Researcher: This site on an exosome protein from the TACK group of archaea mixes aromatic and aliphatic side chains on strands with polar, partly charged loops. How does a helical minibinder cover the greasy parts while satisfying the polar groups beside them?

The target sequence is: MIKGSFQINVEMSFFVHATEDKQKLFDKIKLIFNLSSETFKENVFEGHYGNPIIKYTIYLKGSLAKHVLKLIFKNLDPVDKNLLLESIEKRIDEHKNLYLRVEKSGLFKNFFKLDGSNVIHFKLSPKNKNVKNVKDFYKNFIMELEQE

The starting binder, 88 residues long, is: LEELKRAYQALWDSQMKILQSGFFEDEDDELEFIQYMLEQEKIFSDVIKEAEASPESEYARIINEYLDAFVSVFRKAVKLVEEVAERQ

Predicted starting complex, target first:
């Protein structure tokens, strides 16, 4: 029985600049999204001049994916949310993935904005790839989460 | 030489802003951009290391002689990269 299975898988990713307080960001992500250190995959691209490029990736399924998305959409700037819903097809690729860019600063304000200069990148994928109207699928999902 | 280092660091920081803004949806394009950044850094690092290791060398003399031109190129590149970052 698959009752309670969340219909969307989430990949979060972000880059950390050397001037950022990495540990403060990690602690906030773990606290706000109820995640453990084991969920963070680190990719370090080591440079030759002391400038590492560091990318973190987090893969979420089930209740964790639902929790993270619920928190984001319930606290999303209403203007940004309306813009997202009006043009959601522009953010969906040919593989039915929905892309969102959420400003990191929202973690510290508990108020999220989209499409800033320093973001957490979200790739949402339907668990069932056979969804027919992916636009309506995501729109209905977003509206349902914000009602809870 | 320090001015040249600062100009290159500004270029690197601008390229990092592109990555941090989530500009790339395609992971292969993102990786290509990262590889480009790293290859250019290696070239710059090698140039600076050689100039610092042999400050009386012909190599160091040339870098210092054309310092303003090198700095100007990096500053122009920063402006182009920042325009890309701001347009998404």
């Amino acid at each position: 029985m698959i009752k309670g299975s969340f219909q969307i898988n989430v990949e979060m990713s972000f880059f950390v600049h050397a001037t950022e307080d990495k540990q403060k960001l990690f602690d906030k992500i773990k606290l706000i999204f109820n995640l453990s250190s084991e969920t963070f995959k680190e990719n370090v691209f080591e440079g030759h001049y002391g400038n590492p490029i560091i990318k973190y990736t987090i893969y979420l399924k089930g209740s964790l994916a639902k929790h993270v998305l619920k928190l984001i959409f319930k606290n999303l700037d209403p203007v940004d949310k309306n813009l997202l819903l009006e043009s959601i097809e522009k953010r969906i690729d040919e593989h039915k993935n929905l892309y969102l860019r959420v400003e990191k600063s929202g973690l510290f304000k508990n108020f999220f904005k989209l499409d800033g200069s320093n973001v957490i990148h979200f790739k949402l994928s339907p668990k069932n790839k056979n969804v027919k109207n992916v636009k309506d699928f995501y729109k209905n999902f977003i509206m349902e989460l914000e009602q809870e | 030489l320090e001015e040249l280092k600062r100009a290159y660091q500004a270029l690197w920081d601008s390229q990092m802003k592109i990555l941090q803004s989530g500009f790339f949806e395609d992971e292969d394009d993102e990786l290509e951009f990262i590889q480009y950044m790293l290859e250019q850094e290696k070239i710059f690092s090698d140039v600076i290391k050689e100039a610092e290791a042999s400050p009386e060398s012909e190599y160091a003399r040339i870098i210092n002689e054309y310092l303003d031109a090198f700095v100007s190129v990096f500053r122009k590149a920063v402006k182009l990269v920042e325009e890309v970052a701001e347009r998404q």

Modeller: We can take that swap by swap, comparing each mutant with the running best, initially the starting binder. Every structure and effect here comes from a computed model of the complex, and none is measured.

Researcher: What does E41P do, in the binder's second helix?

Modeller: It comes out far behind in the prediction. Binder E41 lies against the target's G47, H48 and Y49 and hydrogen-bonds to that loop's backbone and to N51. With proline, the model cannot place the binder reliably. Proline lacks the carboxylate and disrupts helices, and either could be responsible.

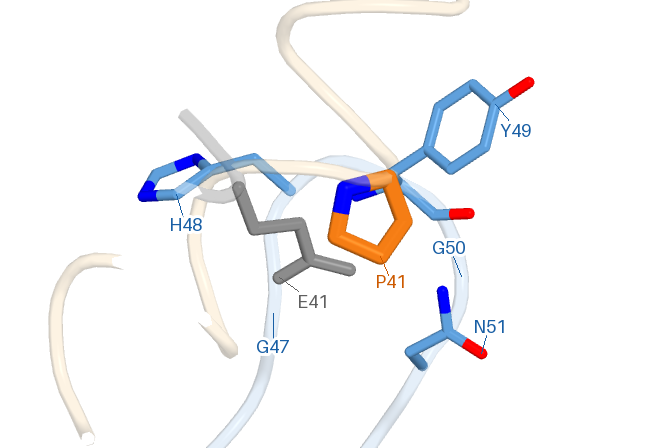
E41P overlaid on the earlier pose near target residues G47 to N51, with the old side chain gray, the new one orange and the target's residues blue. Throughout, dashed lines are the polar contacts of just the one model drawn; the text counts only contacts that most of the models share.

Researcher: And I34V, in the same helix?

Modeller: That swap is predicted to be tolerated. Valine is a carbon smaller but meets the same hydrophobic patch on the target's strands, F15, F45 and I53, which probably explains why. Binder E27 also ends up near the like-charged target E11.

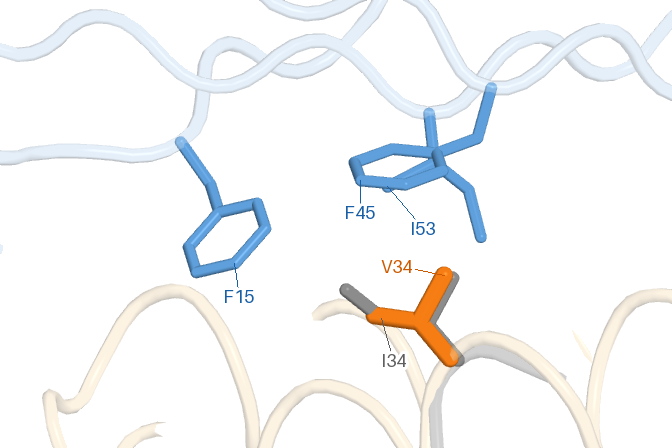
I34V with target F15, F45 and I53.

Researcher: What about L38V, one turn along?

Modeller: The predicted effect is neutral. Leucine rests on target I53, while valine rests on target F45, apparently trading one nonpolar neighbor for another.

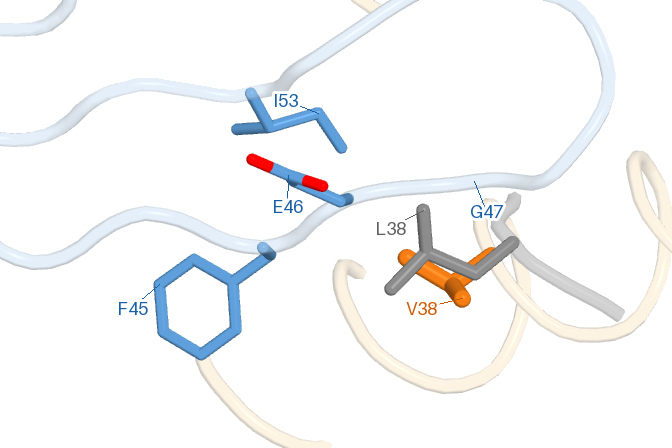
L38V with target F45, E46, G47 and I53.

Researcher: How does Q9S fare in the first helix?

Modeller: It comes out level in the prediction. The glutamine's hydrogen bond to target N51 disappears, and the shorter serine finds no lasting partner. Elsewhere, binder G22 and E25 gain a backbone hydrogen bond and a salt bridge, respectively, to target R101. Either the lost bond matters little or these offset it.

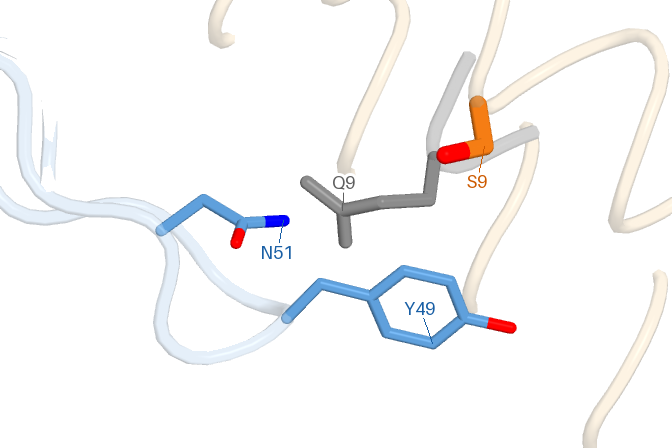
Q9S with target Y49 and N51.

Researcher: What happens with L38H?

Modeller: It is predicted to diminish binding, although contacts increase. Histidine touches target F45 and I53 and hydrogen-bonds to the backbone of F45 and E46, while binder L19 picks up I53. Perhaps a rigid polar ring fits poorly here, or its new bonds fail to repay the cost of shedding water. The starting binder remains the running best.

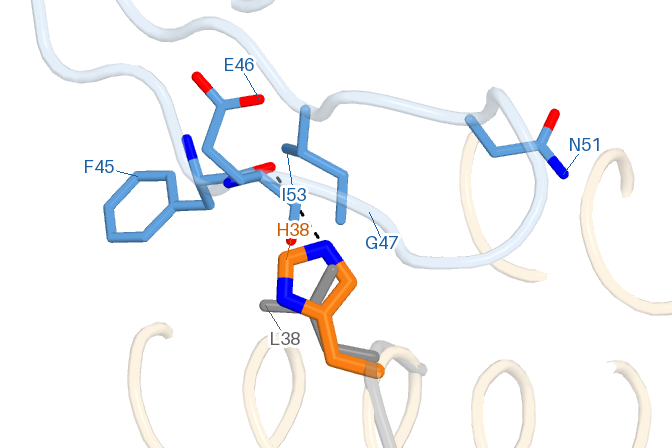
L38H with target F45, E46, G47, N51 and I53.

Researcher: What of Q20F, near the end of the first helix?

Modeller: This mutant comes out ahead in the prediction and becomes the running best. The glutamine lies against target F15 and N118 and hydrogen-bonds to the target's E20, N118 and F15 backbone. Phenylalanine gives up those bonds but spreads across target F15, V16, H17 and N118, keeping the backbone-to-backbone bond with V119. I infer that nonpolar coverage is worth more here than the glutamine's polar links. Other contacts shift too: binder L19 gains target I53, binder L38 loses it, and binder M16 leaves target H17.

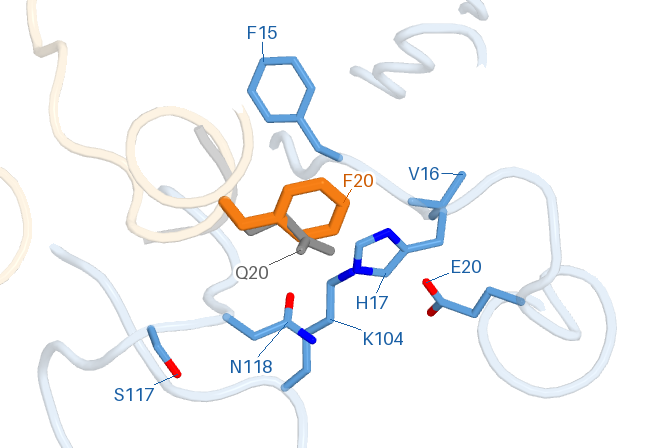
Q20F with target residues including F15, V16, H17, E20 and N118.

Researcher: With F20 in place, what does Q9A do?

Modeller: Predicted binding is essentially unchanged. In this running best, binder Q9 already has no persistent partner on the target, and alanine has none either, so there seems little to lose.

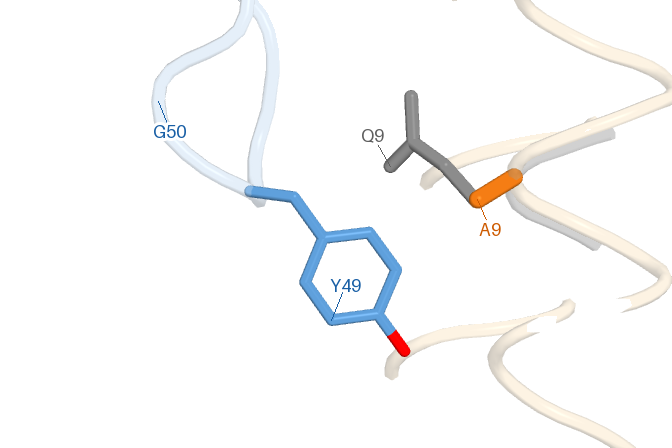
Q9A with target Y49 and G50.

Researcher: And F23Y, in the loop between those helices?

Modeller: The model finds it about as likely to bind as the running best. Either ring only grazes target R101, so the added hydroxyl appears to have little to work with.

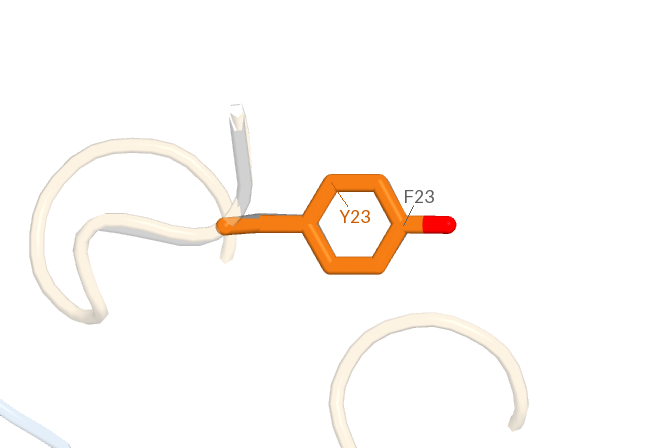
F23Y, with no target residue close enough to be drawn.

Researcher: How about F20L?

Modeller: It is predicted to be tolerated. Leucine loses target V16 but keeps F15, H17, N118 and the backbone bond to V119, and binder Q9 regains its bond to target N51. This suggests that position 20 needs hydrophobic bulk, which need not be aromatic. The running best keeps F20.

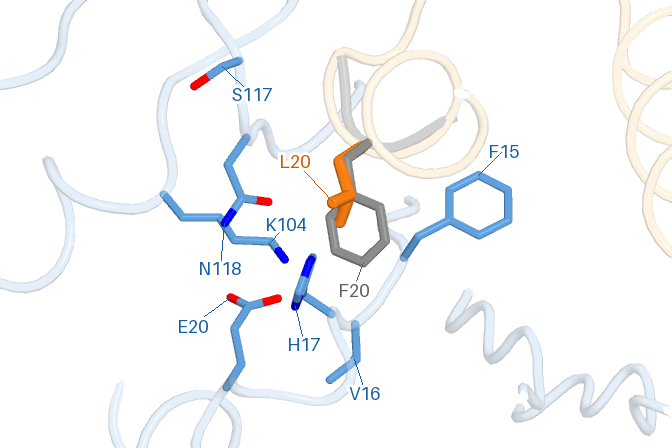
F20L with target residues including F15, V16, H17 and N118.

Researcher: What does L31Y do, early in the second helix?

Modeller: It makes no real difference to the prediction. Leucine and tyrosine both lean on target F45, so this part of the patch seems to have room for a ring without rewarding it.

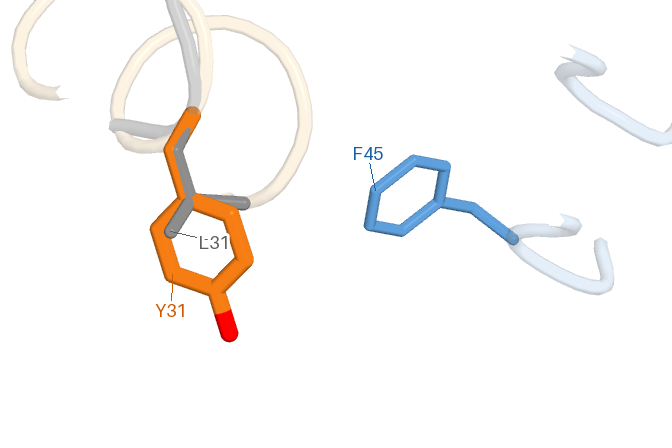
L31Y with target F45.

Researcher: And the charge reversal K17E, in the first helix?

Modeller: The predicted effect is positive, and the running best now carries K17E along with Q20F. Lysine and glutamate alike only brush target S117. Elsewhere, binder E41 gains a hydrogen bond to the backbone of target N51, and binder L19 loses target I53. These contacts do not clearly explain the gain. Longer-range electrostatics might contribute, but that is conjecture.

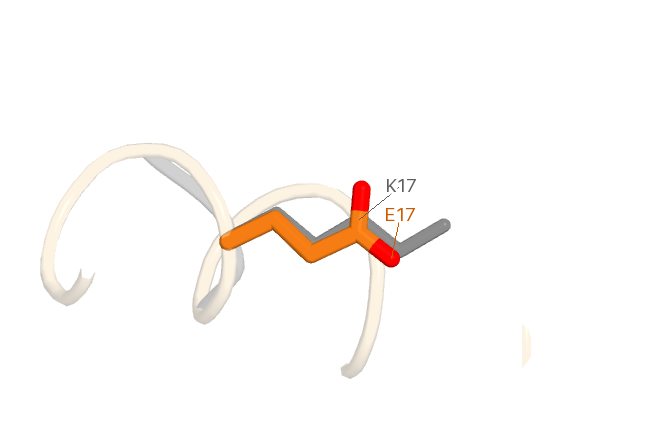
K17E, with no target residue close enough to be drawn.

Researcher: What happens with E41D?

Modeller: It is predicted to boost binding, and joins the other swaps in the running best. Aspartate keeps the charge on a shorter side chain. It still lies against target G47, H48 and Y49, but its hydrogen bonds now go to the backbone of H48, Y49 and G50, where glutamate used H48, Y49 and N51. Backbone NH groups in a loop can cradle a carboxylate, and the shorter reach may seat this one better. Around it, binder W12 shifts from target N51 to G50, binder K5 meets target Y49, and the backbone of binder F23 bonds to target R101.

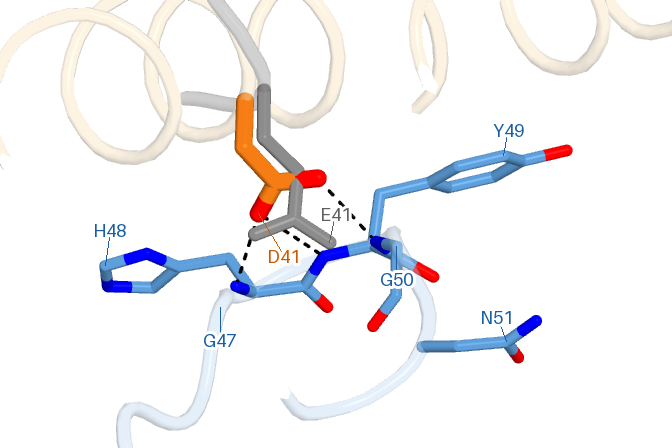
E41D with target G47, H48, Y49, G50 and N51.

Researcher: How does L19V fare in the first helix?

Modeller: By the model, this mutant is less likely to bind. Both residues touch target F15, so the contacts alone do not account for it. Valine may cover the ring less fully, and its branching next to the backbone makes it a poorer helix former. L19 stays.

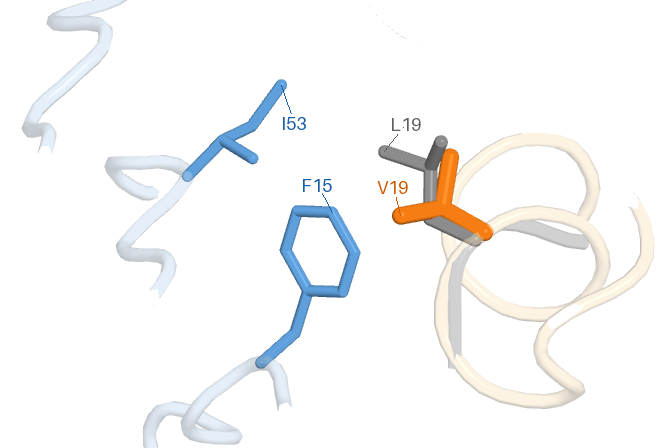
L19V with target F15 and I53.

Researcher: What about K42P, in the second helix?

Modeller: It is predicted to be severely damaging. Binder K42 rests against target H48, whereas the proline mutant has no dependable placement on the target. Proline lacks the backbone NH a helix needs, so it may distort the stretch that presents binder D41 to the loop.

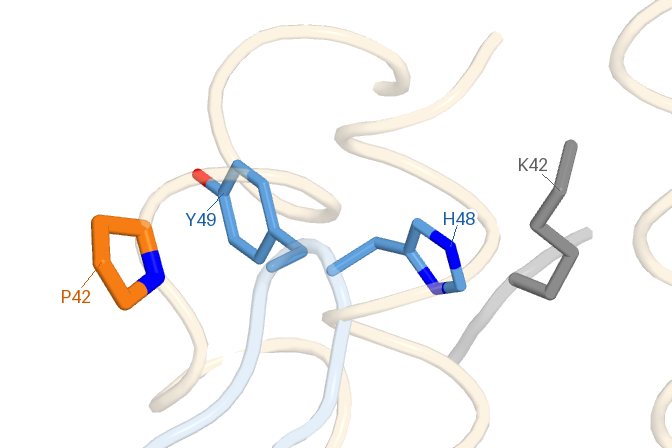
K42P overlaid on the earlier pose near target H48 and Y49.

Researcher: And K42Y?

Modeller: That comes out even in the prediction. Tyrosine keeps target H48 and adds G47, while binder D41 loses G47 and binder K5 and W12 lose target Y49 and G50, respectively. Lysine itself thus seems dispensable, which supports a backbone explanation for the proline result.

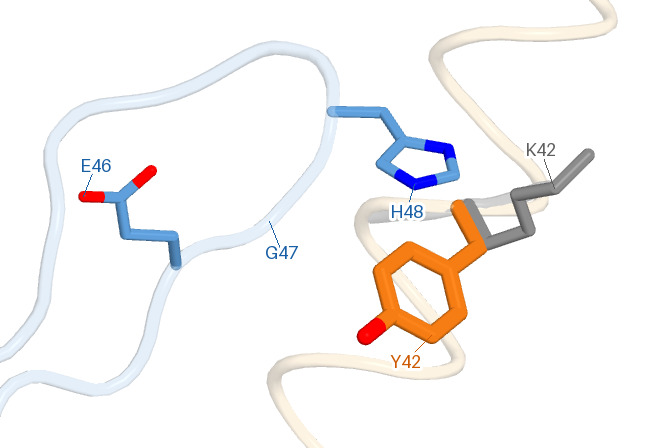
K42Y with target E46, G47 and H48.

Researcher: What does L38Y do?

Modeller: The predicted effect is strongly negative. In the running best, binder L38 sits on target F45. Tyrosine lies against target E46 instead, and binder F23 loses its backbone bond to target R101. The large ring probably cannot fit where leucine does. Taken with valine and histidine, this points to a position suited to compact aliphatic side chains.

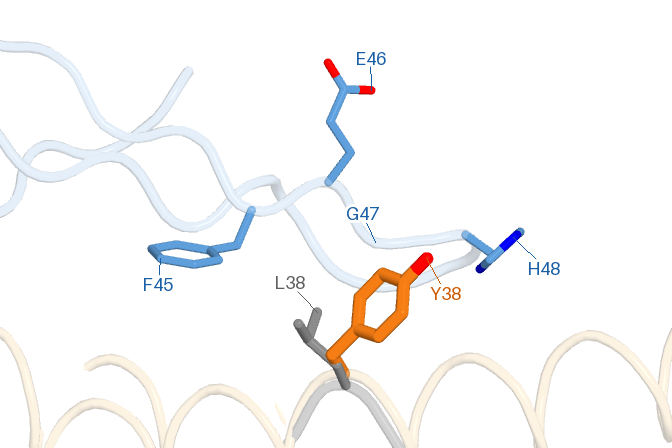
L38Y with target F45, E46, G47 and H48.

Researcher: Which design is best overall?

Modeller: The one carrying K17E/Q20F/E41D. It comes out far ahead of the starting binder in the prediction, with a confidently modelled interface.

Its sequence is: LEELKRAYQALWDSQMEILFSGFFEDEDDELEFIQYMLEQDKIFSDVIKEAEASPESEYARIINEYLDAFVSVFRKAVKLVEEVAERQ

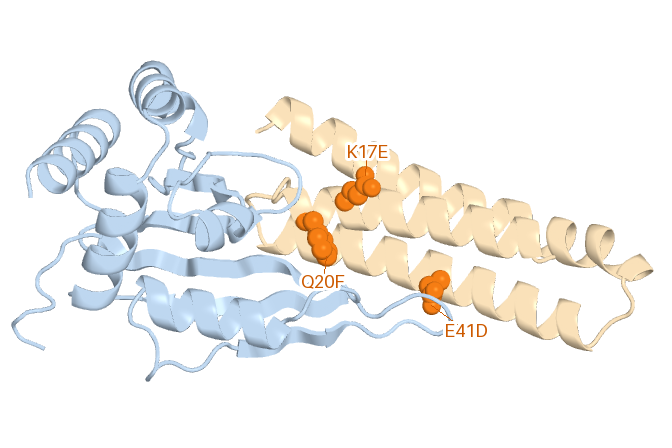
The final complex, with the target pale blue, the binder pale orange and the side chains that differ from the start as orange spheres.

Researcher: So what does this target want from a binder?

Modeller: The predictions favor nonpolar cover for the target's F15, F45 and I53. On the binder, that means a sizeable hydrophobe such as phenylalanine or leucine at 20, leucine over valine at 19, and leucine or valine at 38. Position 34 accepts isoleucine or valine, and 31 accepts leucine or tyrosine. For the target's loop from G47 to G50, they favor a short carboxylate, aspartate, at binder position 41. Glutamate is also preferred to lysine at 17, for unclear reasons.

The modelled interface also has binder W12, M16 and M37 on target I53, binder Y8, F44 and I48 around target Y49, and salt bridges from binder E25 and E30 to target R101 and K55, respectively, though no swap tests these directly. Binder positions 9, 23 and 42 show some freedom. What the predictions disfavor is histidine or especially tyrosine at 38, and proline at 41 or 42, where the helix meets the target's loop.